The target was a Colicin D immunity protein domain-containing protein from Bacteroidota.

Target sequence: MDKVGIWKKYEMFDLFKDLEQAEEVLSKLTGGSSNNFNSVEDFYNAFVEELYDLKGQNVPNFEQICLWFAPTSAWDDFVGLDGMELANRIYERAEKWNKNNL

Starting nanobody (VHH) binder, numbered sequentially along the chain: QLQLVESGGGLVQAGGSMRLSCAASGFSDILYVGWHRQAPGKQRELVAKILLDWTYYDDSVKGRFTISRDNTKNTVYLQMNSLKVEDTAVYYCAAMTAARGRRYEYWGQGTQVTVSS

Backbone model:
Amino acid sequence: MDKVGIWKKYEMFDLFKDLEQAEEVLSKLTGGSSNNFNSVEDFYNAFVEELYDLKGQNVPNFEQICLWFAPTSAWDDFVGLDGMELANRIYERAEKWNKNNL
Amino acid sequence: QLQLVESGGGLVQAGGSMRLSCAASGFSDILYVGWHRQAPGKQRELVAKILLDWTYYDDSVKGRFTISRDNTKNTVYLQMNSLKVEDTAVYYCAAMTAARGRRYEYWGQGTQVTVSS
Repeated sequence: MDKVGIWKKYEMFDLFKDLEQAEEVLSKLTGGSSNNFNSVEDFYNAFVEELYDLKGQNVPNFEQICLWFAPTSAWDDFVGLDGMELANRIYERAEKWNKNNL
Repeated sequence: QLQLVESGGGLVQAGGSMRLSCAASGFSDILYVGWHRQAPGKQRELVAKILLDWTYYDDSVKGRFTISRDNTKNTVYLQMNSLKVEDTAVYYCAAMTAARGRRYEYWGQGTQVTVSS
């Protein structure tokens, strides 16, 4: 199965679309805190860097995405209920990819 | 059984105050609690939310409303001061929980707040 076939099988194009939506959500927030970040602005900056790195990887490793988007993690600390459906999709796809392709 | 029950709504004159309560029963892992409101003919909108010690307020209520939590009673409050006629709405409590790596949302039945001029 070529790269395009594998990406369709694991819904990777949809995952990257959702990650870009998550970036937009974070770009509109201010303040807050979590265990790993003093503010949502700090989380946003880390997220933008991670997304850039992922786009440059031949076989993306979503370990950091899985850590941030797991329930009770950084995403929930800053976004909460309004972002829960997006976070469920991101976490499920990222975890499935990492488990099967790394 | 998992339940969210709002109370404390009613009729109040503009400039007045009111406190809403959201009692949560049967929950073991609440990640988030928020207050939303829906005025007639309008979409439901987030008013305030609390996640651990982090709070958020819609710009229309900042400085007038305060969300707080009493963990000993498993209850979240919305203190509403300097009420305006445009605050008239049904107010809903919502919670987010997690199980098996997935988030779930729950909603109360709502409580009416009517602000008269």

All structures and binding outcomes here were predicted by a model, not measured.

## Round 1: Positions 32 and 49

The binder received two substitutions, tyrosine 32 to phenylalanine and lysine 49 to isoleucine. Tyr32 (CDR1) had rested against target Gly80 and Leu81, while Lys49 (CDR2) had grazed target Phe78 and Val79. The variant ranked lower than the starting design, which remained the running best. It had no reliable pose, leaving the cause unclear.

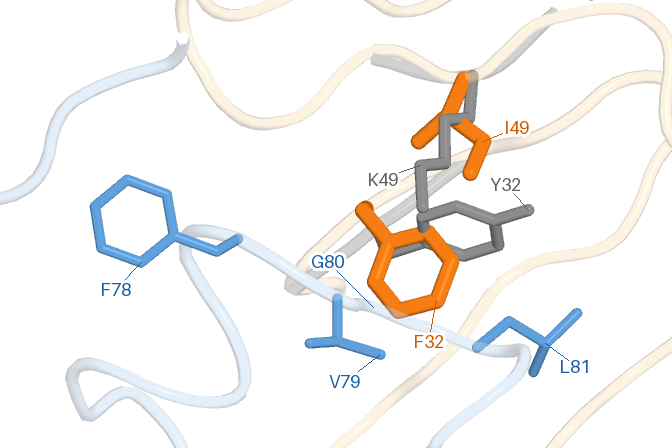
Tyrosine 32 to phenylalanine and lysine 49 to isoleucine, overlaid on the earlier pose, with old side chains gray, new ones orange and target Phe78 through Leu81 blue. In every panel, a dashed line is a polar contact in that particular model; a bond that most other predictions lack is treated as absent in the text.

## Round 2: Position 105

Glutamate 105 to glycine removed a CDR3 side chain that lay against target Leu81 and Met84. This came out far ahead in the prediction and became the running best. Gly105 hardly reached either residue, and binder Trp107 gained contact with target Leu81. Clearing a charge from this hydrophobic patch probably lowered the cost of burying it.

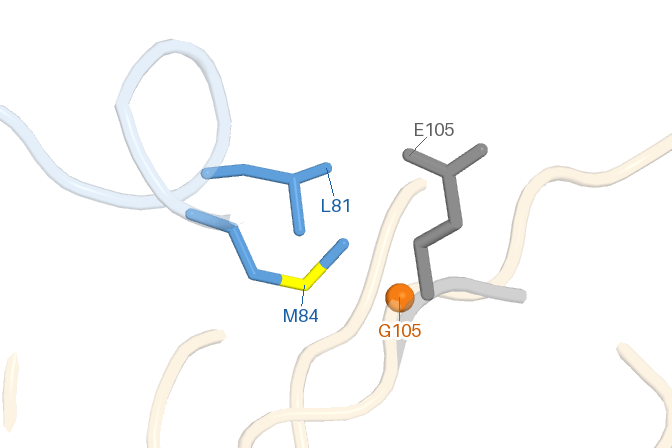
Glutamate 105 to glycine, beside target Leu81 and Met84.

## Round 3: Position 51

In CDR2, leucine 51 to isoleucine altered a residue that only brushed target Asp76 and Asp77. The ranking was essentially unchanged, and leucine was retained. Isoleucine made the same faint contacts, consistent with its similar size and hydrophobicity.

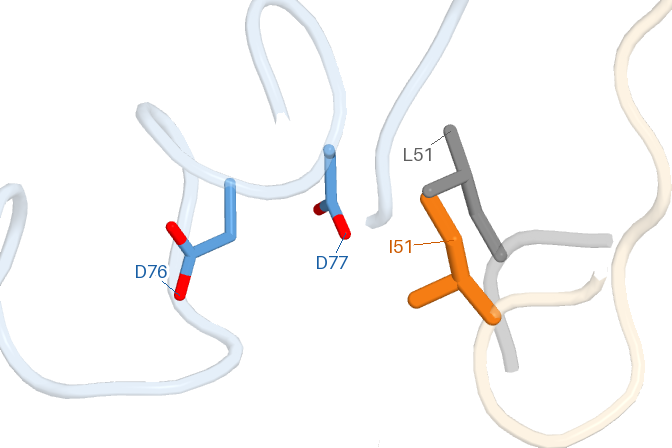
Leucine 51 to isoleucine, near target Asp76 and Asp77.

## Round 4: Position 98

Alanine 98 to valine enlarged a CDR3 residue resting on target Pro71. The substitution was computed to be favorable and joined the running best. Val98 kept the same partner, and its branched side chain probably covered more of the nonpolar proline ring.

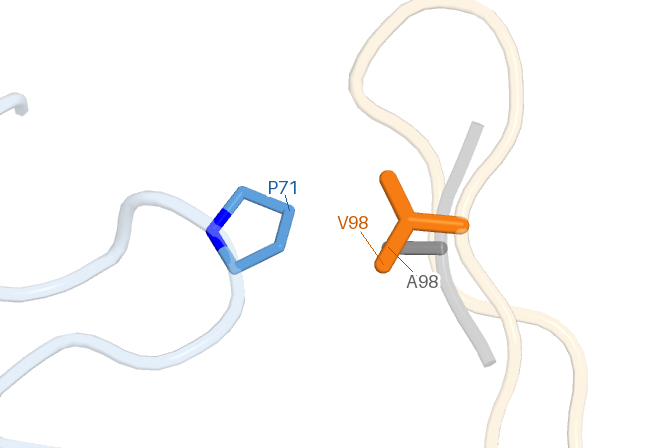
Alanine 98 to valine, beside target Pro71.

## Round 5: Position 102

Arginine 102 to leucine replaced a CDR3 residue that touched target Asn88 and formed a salt bridge with target Glu92. It was predicted to destabilize the complex greatly and was dropped. Leu102 still met Asn88, but the salt bridge was gone, the likely cause. Binder Tyr56 also lost contact with target Gly32.

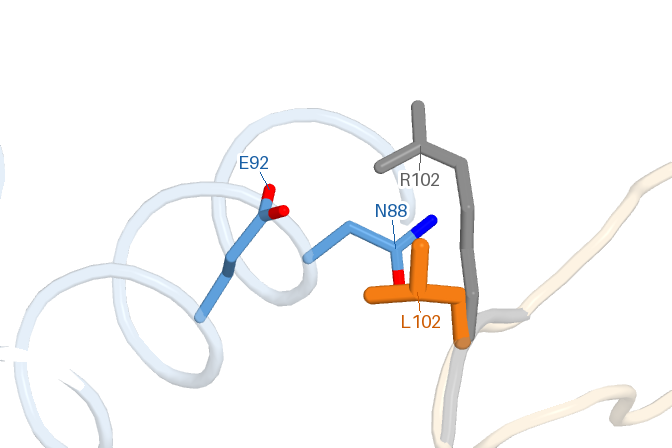
Arginine 102 to leucine, with target Asn88 and Glu92.

## Round 6: Position 104

Tyrosine 104 to isoleucine changed a CDR3 residue that skimmed target Met84. The variant ranked about level with the running best and was not kept. Ile104 was similarly peripheral. Binder Leu51 and Trp54 gained contact with target Phe78, and Trp54 with target Gly32, perhaps offsetting polar bonds lost by binder Arg44 and Lys49.

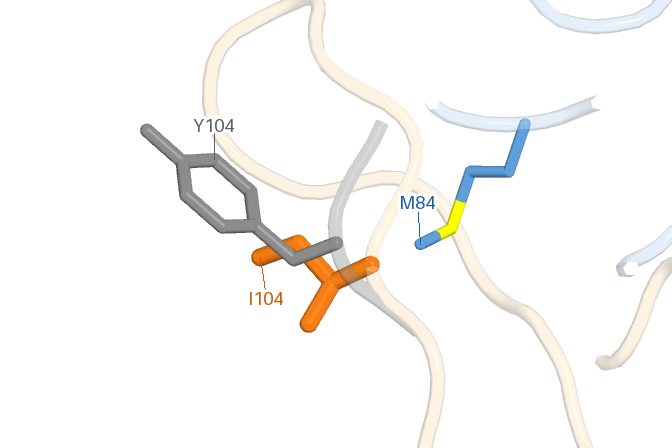
Tyrosine 104 to isoleucine, near target Met84.

## Round 7: Position 103

The substitution was arginine 103 to leucine, in CDR3. On the target, the arginine had formed a salt bridge with Asp76, hydrogen-bonded to Asn88 and the backbone of Phe69 and Ala70, and pressed against Pro71, Met84 and Ala87. The variant ranked far lower and was discarded. It could not be placed confidently, probably because a leucine side chain cannot supply that polar network.

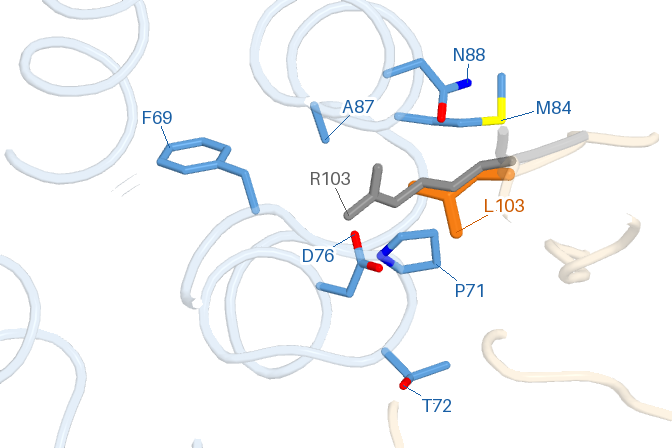
Arginine 103 to leucine, among target Phe69, Pro71, Asp76 and Asn88.

## Round 8: Positions 96 and 102

Methionine 96 to arginine accompanied arginine 102 to proline in CDR3. Met96 had covered target Leu81, and Arg102 had engaged target Asn88 and Glu92. The pair was expected to hurt badly and was dropped. No dependable pose emerged. A charge beside Leu81, the missing salt bridge or proline's rigidity could each have contributed.

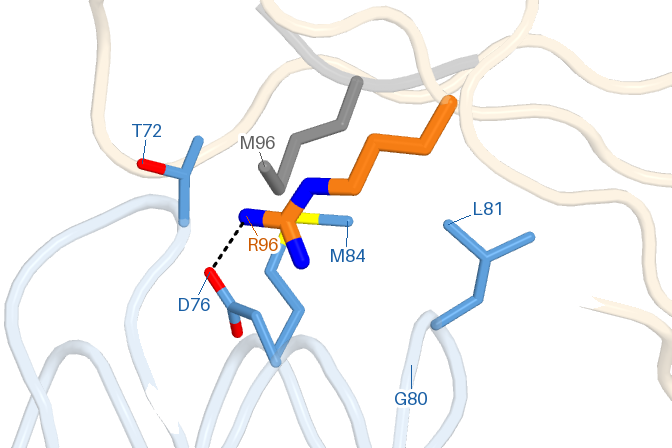
Methionine 96 to arginine, with target Asp76, Leu81 and Met84.

## Round 9: Position 52

Leucine 52 to tyrosine put an aromatic ring where CDR2 met target Thr72. It came out far behind in the prediction, so leucine stayed. Tyr52 still touched Thr72, but binder Leu51 traded that residue for target Asp77, and binder Arg44 lost its salt bridge to target Asp82. The larger ring may have unsettled the fit.

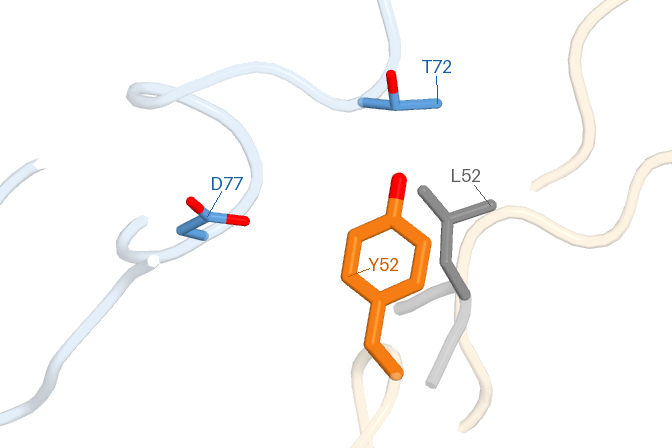
Leucine 52 to tyrosine, beside target Thr72 and Asp77.

## Round 10: Position 49

Lysine 49 to glycine removed a side chain that, in the running best, lay against target Asp77 and hydrogen-bonded to the target backbone at Asp76 and Asp77. This was computed to be unfavorable and was not kept. Gly49 made no lasting contact, and binder Arg44, Leu51 and Tyr56 also lost interactions, though binder Met96 gained target Met84. The missing hydrogen bonds probably mattered.

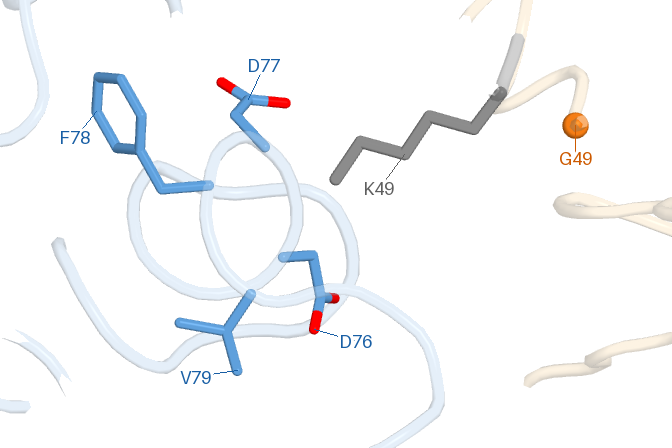
Lysine 49 to glycine, near target Asp76 through Val79.

## Round 11: Positions 32 and 95

Tyrosine 32 to histidine was paired with alanine 95 to serine. Tyr32 had leaned on target Leu81, which Ala95 (CDR3) scarcely reached. The variant ranked much lower and was set aside. The binder shifted, with His32 hydrogen-bonding to the backbone of target Asp76 and Ser95 still marginal, while binder Arg44 and Lys49 lost their polar bonds. The shift may explain the decline, but neither substitution was isolated.

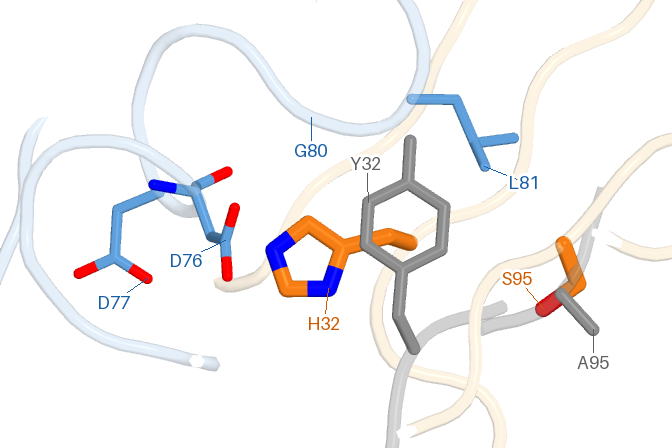
Tyrosine 32 to histidine and alanine 95 to serine, with target Asp76 and Leu81.

## Round 12: Positions 51 and 52

This round combined leucine 51 to lysine with leucine 52 to tyrosine. Both leucines had contacted target Thr72, and Leu51 also target Asp76. The combination was computed to be strongly unfavorable and was dropped. Lys51 hydrogen-bonded to the Thr72 backbone, while Tyr52 found no stable partner. The new bond apparently could not make up for lost packing and the bonds lost by binder Arg44 and Lys49.

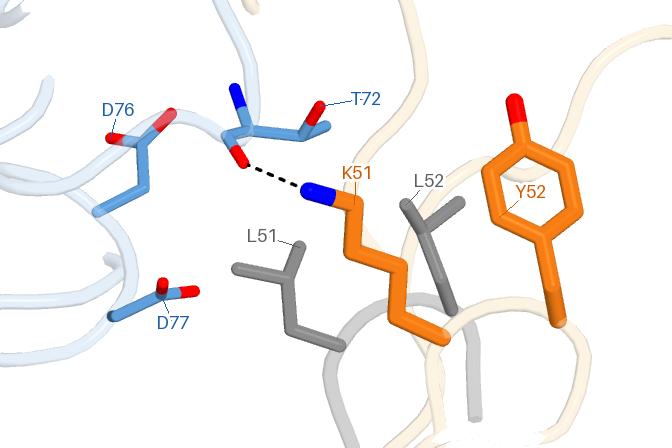
Leucine 51 to lysine and leucine 52 to tyrosine, near target Thr72, Asp76 and Asp77.

## Round 13: Position 102

Arginine 102 to proline, now alone, replaced the partner of target Asn88 and Glu92. The variant fell far behind in the prediction and was discarded. Its placement was uncertain. Like leucine, proline could not pair with Glu92, and it may also have distorted CDR3.

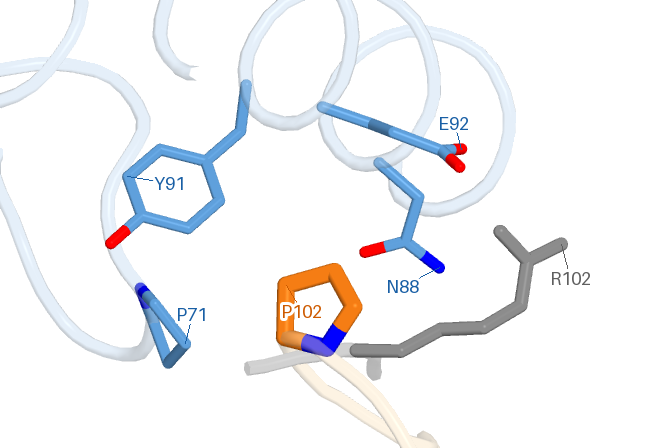
Arginine 102 to proline, with target Asn88, Tyr91 and Glu92.

## Round 14: Positions 56 and 103

Tyrosine 56 to lysine came with arginine 103 to glutamine. Tyr56 (CDR2) had rested on target Gly32, and Arg103 had held the network around target Asp76. Together they were predicted to destabilize the complex severely, and neither was kept. No convincing pose was found. Shorter, neutral glutamine probably could not sustain the network, though its share of the loss was unknown.

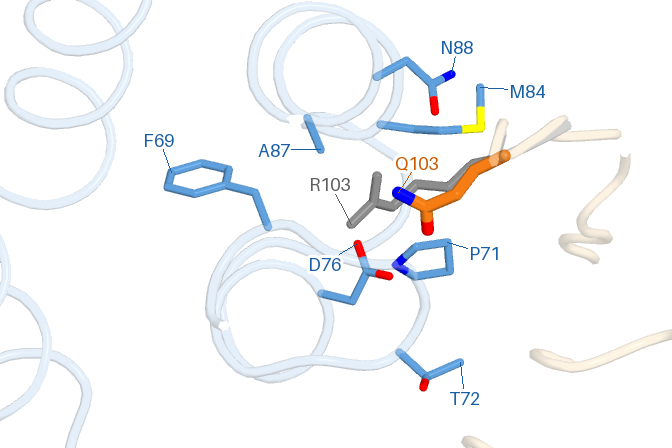
Arginine 103 to glutamine, among target Phe69, Asp76 and Asn88.

## Round 15: Position 49

Lysine 49 to valine took away the amine bonded to the backbone of target Asp76 and Asp77. It was expected to hurt greatly, so lysine remained. Val49 had no persistent contact, although binder Trp54 now reached Asp77. Like glycine, valine lacks a side-chain donor, and its nonpolar branches may also have suited this polar spot poorly.

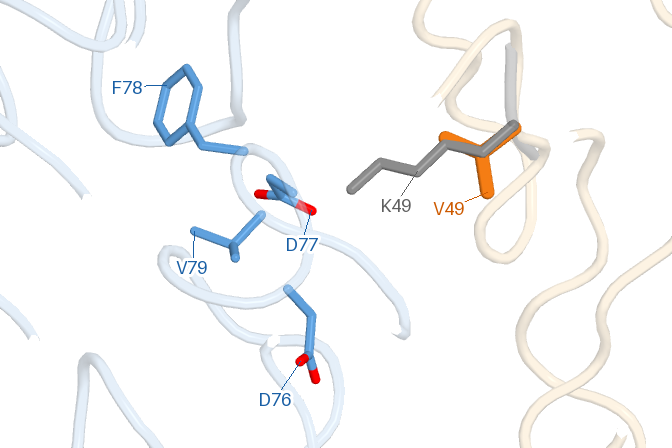
Lysine 49 to valine, near target Asp76 through Val79.

## Round 16: Position 51

Leucine 51 to asparagine placed a polar amide where leucine had met target Thr72 and Asp76. The variant ranked far lower and was dropped. Asn51 only grazed target Asp77, while binder Met96 gained Asp76. Given the earlier tolerance of isoleucine, this position seemed to need hydrophobic bulk.

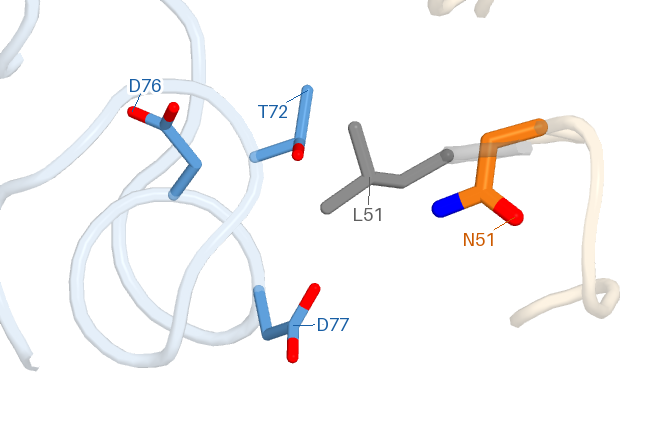
Leucine 51 to asparagine, with target Thr72, Asp76 and Asp77.

## Round 17: Positions 49 and 54

Lysine 49 to histidine accompanied tryptophan 54 to serine in CDR2. Lys49 had bonded to the backbone of target Asp76 and Asp77. Trp54 had lain along target Ser33, Ser34 and Asn35, hydrogen-bonding to the Ser33 backbone. The pair ranked higher and became the running best. His49 kept the Asp77 bond, while Ser54 merely brushed Asn35. These reduced contacts did not explain the gain, and neither substitution could be credited alone.

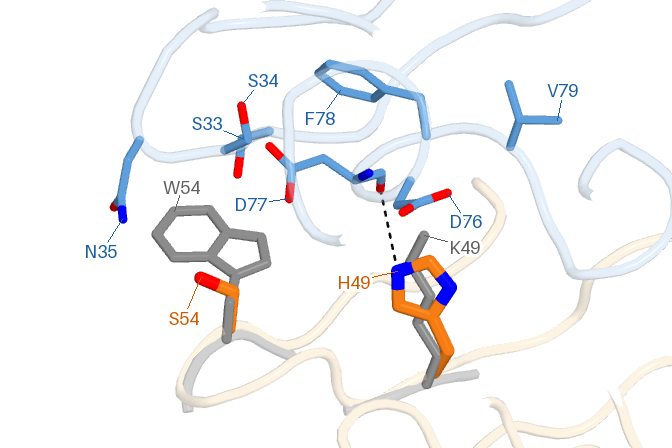
Lysine 49 to histidine and tryptophan 54 to serine, with target Ser33, Asn35, Asp76 and Asp77.

## Round 18: Position 49

Histidine 49 to arginine lengthened the residue bonded to the backbone of target Asp77. This came out behind in the prediction, and histidine stayed. Arg49 preserved the bond, but in the binder framework His36 lost its hydrogen bond to the backbone of target Leu81, and Leu46 left target Gly80. The longer side chain may have nudged the framework away.

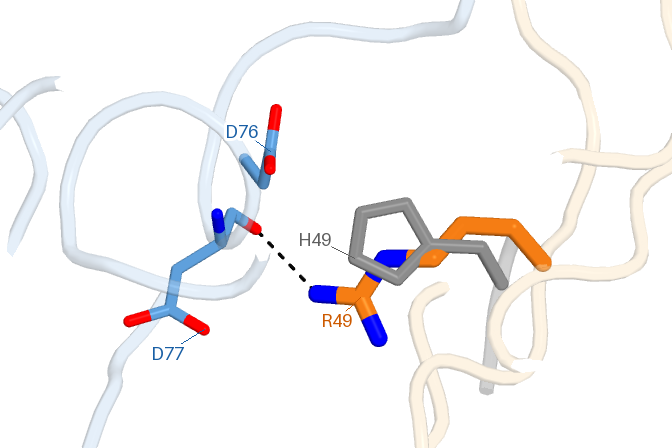
Histidine 49 to arginine, beside target Asp76 and Asp77.

## Round 19: Positions 102 and 103

Arginine 102 to proline and arginine 103 to lysine replaced the salt-bridge partners of target Glu92 and Asp76, respectively. The variant ranked far lower and was not kept. It yielded no trustworthy pose. Proline alone had already been very unfavorable, so lysine's effect could not be separated.

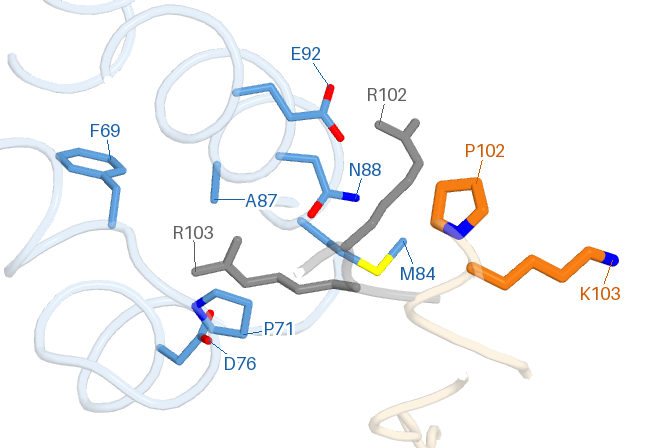
Arginine 102 to proline and arginine 103 to lysine, overlaid on the earlier pose, with target Asp76, Asn88 and Glu92.

## The overall best

The design from round 17 was the overall best, ranking far above the start with a confidently predicted interface. It carried glutamate 105 to glycine, alanine 98 to valine, lysine 49 to histidine and tryptophan 54 to serine.

Final sequence: QLQLVESGGGLVQAGGSMRLSCAASGFSDILYVGWHRQAPGKQRELVAHILLDSTYYDDSVKGRFTISRDNTKNTVYLQMNSLKVEDTAVYYCAAMTVARGRRYGYWGQGTQVTVSS

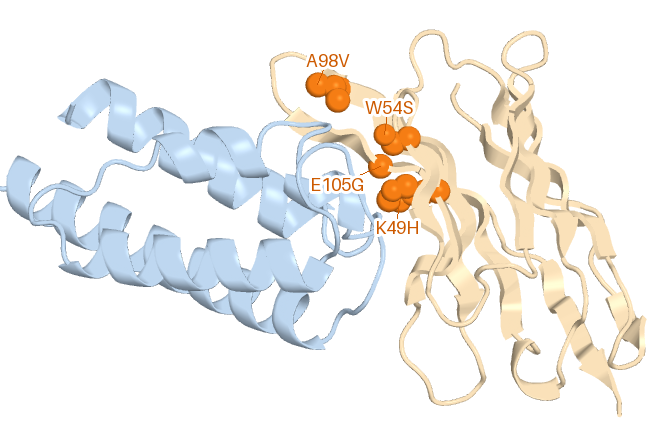
The final complex, with the target pale blue, the binder pale orange and side chains that differ from the start as orange spheres.

## What the predictions favored

The predictions favored arginines at binder positions 102 and 103, the first pairing with target Glu92 and the second linking target Asp76, Asn88 and nearby backbone. Every variant lacking either ranked far lower.

Around target Leu81, the preferred surface was largely nonpolar, formed by binder Tyr32, Ala94, Met96 and Trp107, with glycine rather than glutamate at 105. Binder Val98 suited target Pro71, and aliphatic side chains at binder positions 51 and 52 suited the area around target Thr72.

Binder position 49 appeared to need a hydrogen-bond donor for the backbone of target Asp77, with histidine ranking best when accompanied by Ser54. Framework His36, Arg44 and Leu46 completed the interface along target Gly80 through Asp82. The predictions argued against glycine, valine or arginine at binder position 49, a polar residue at 51 and tyrosine at 52.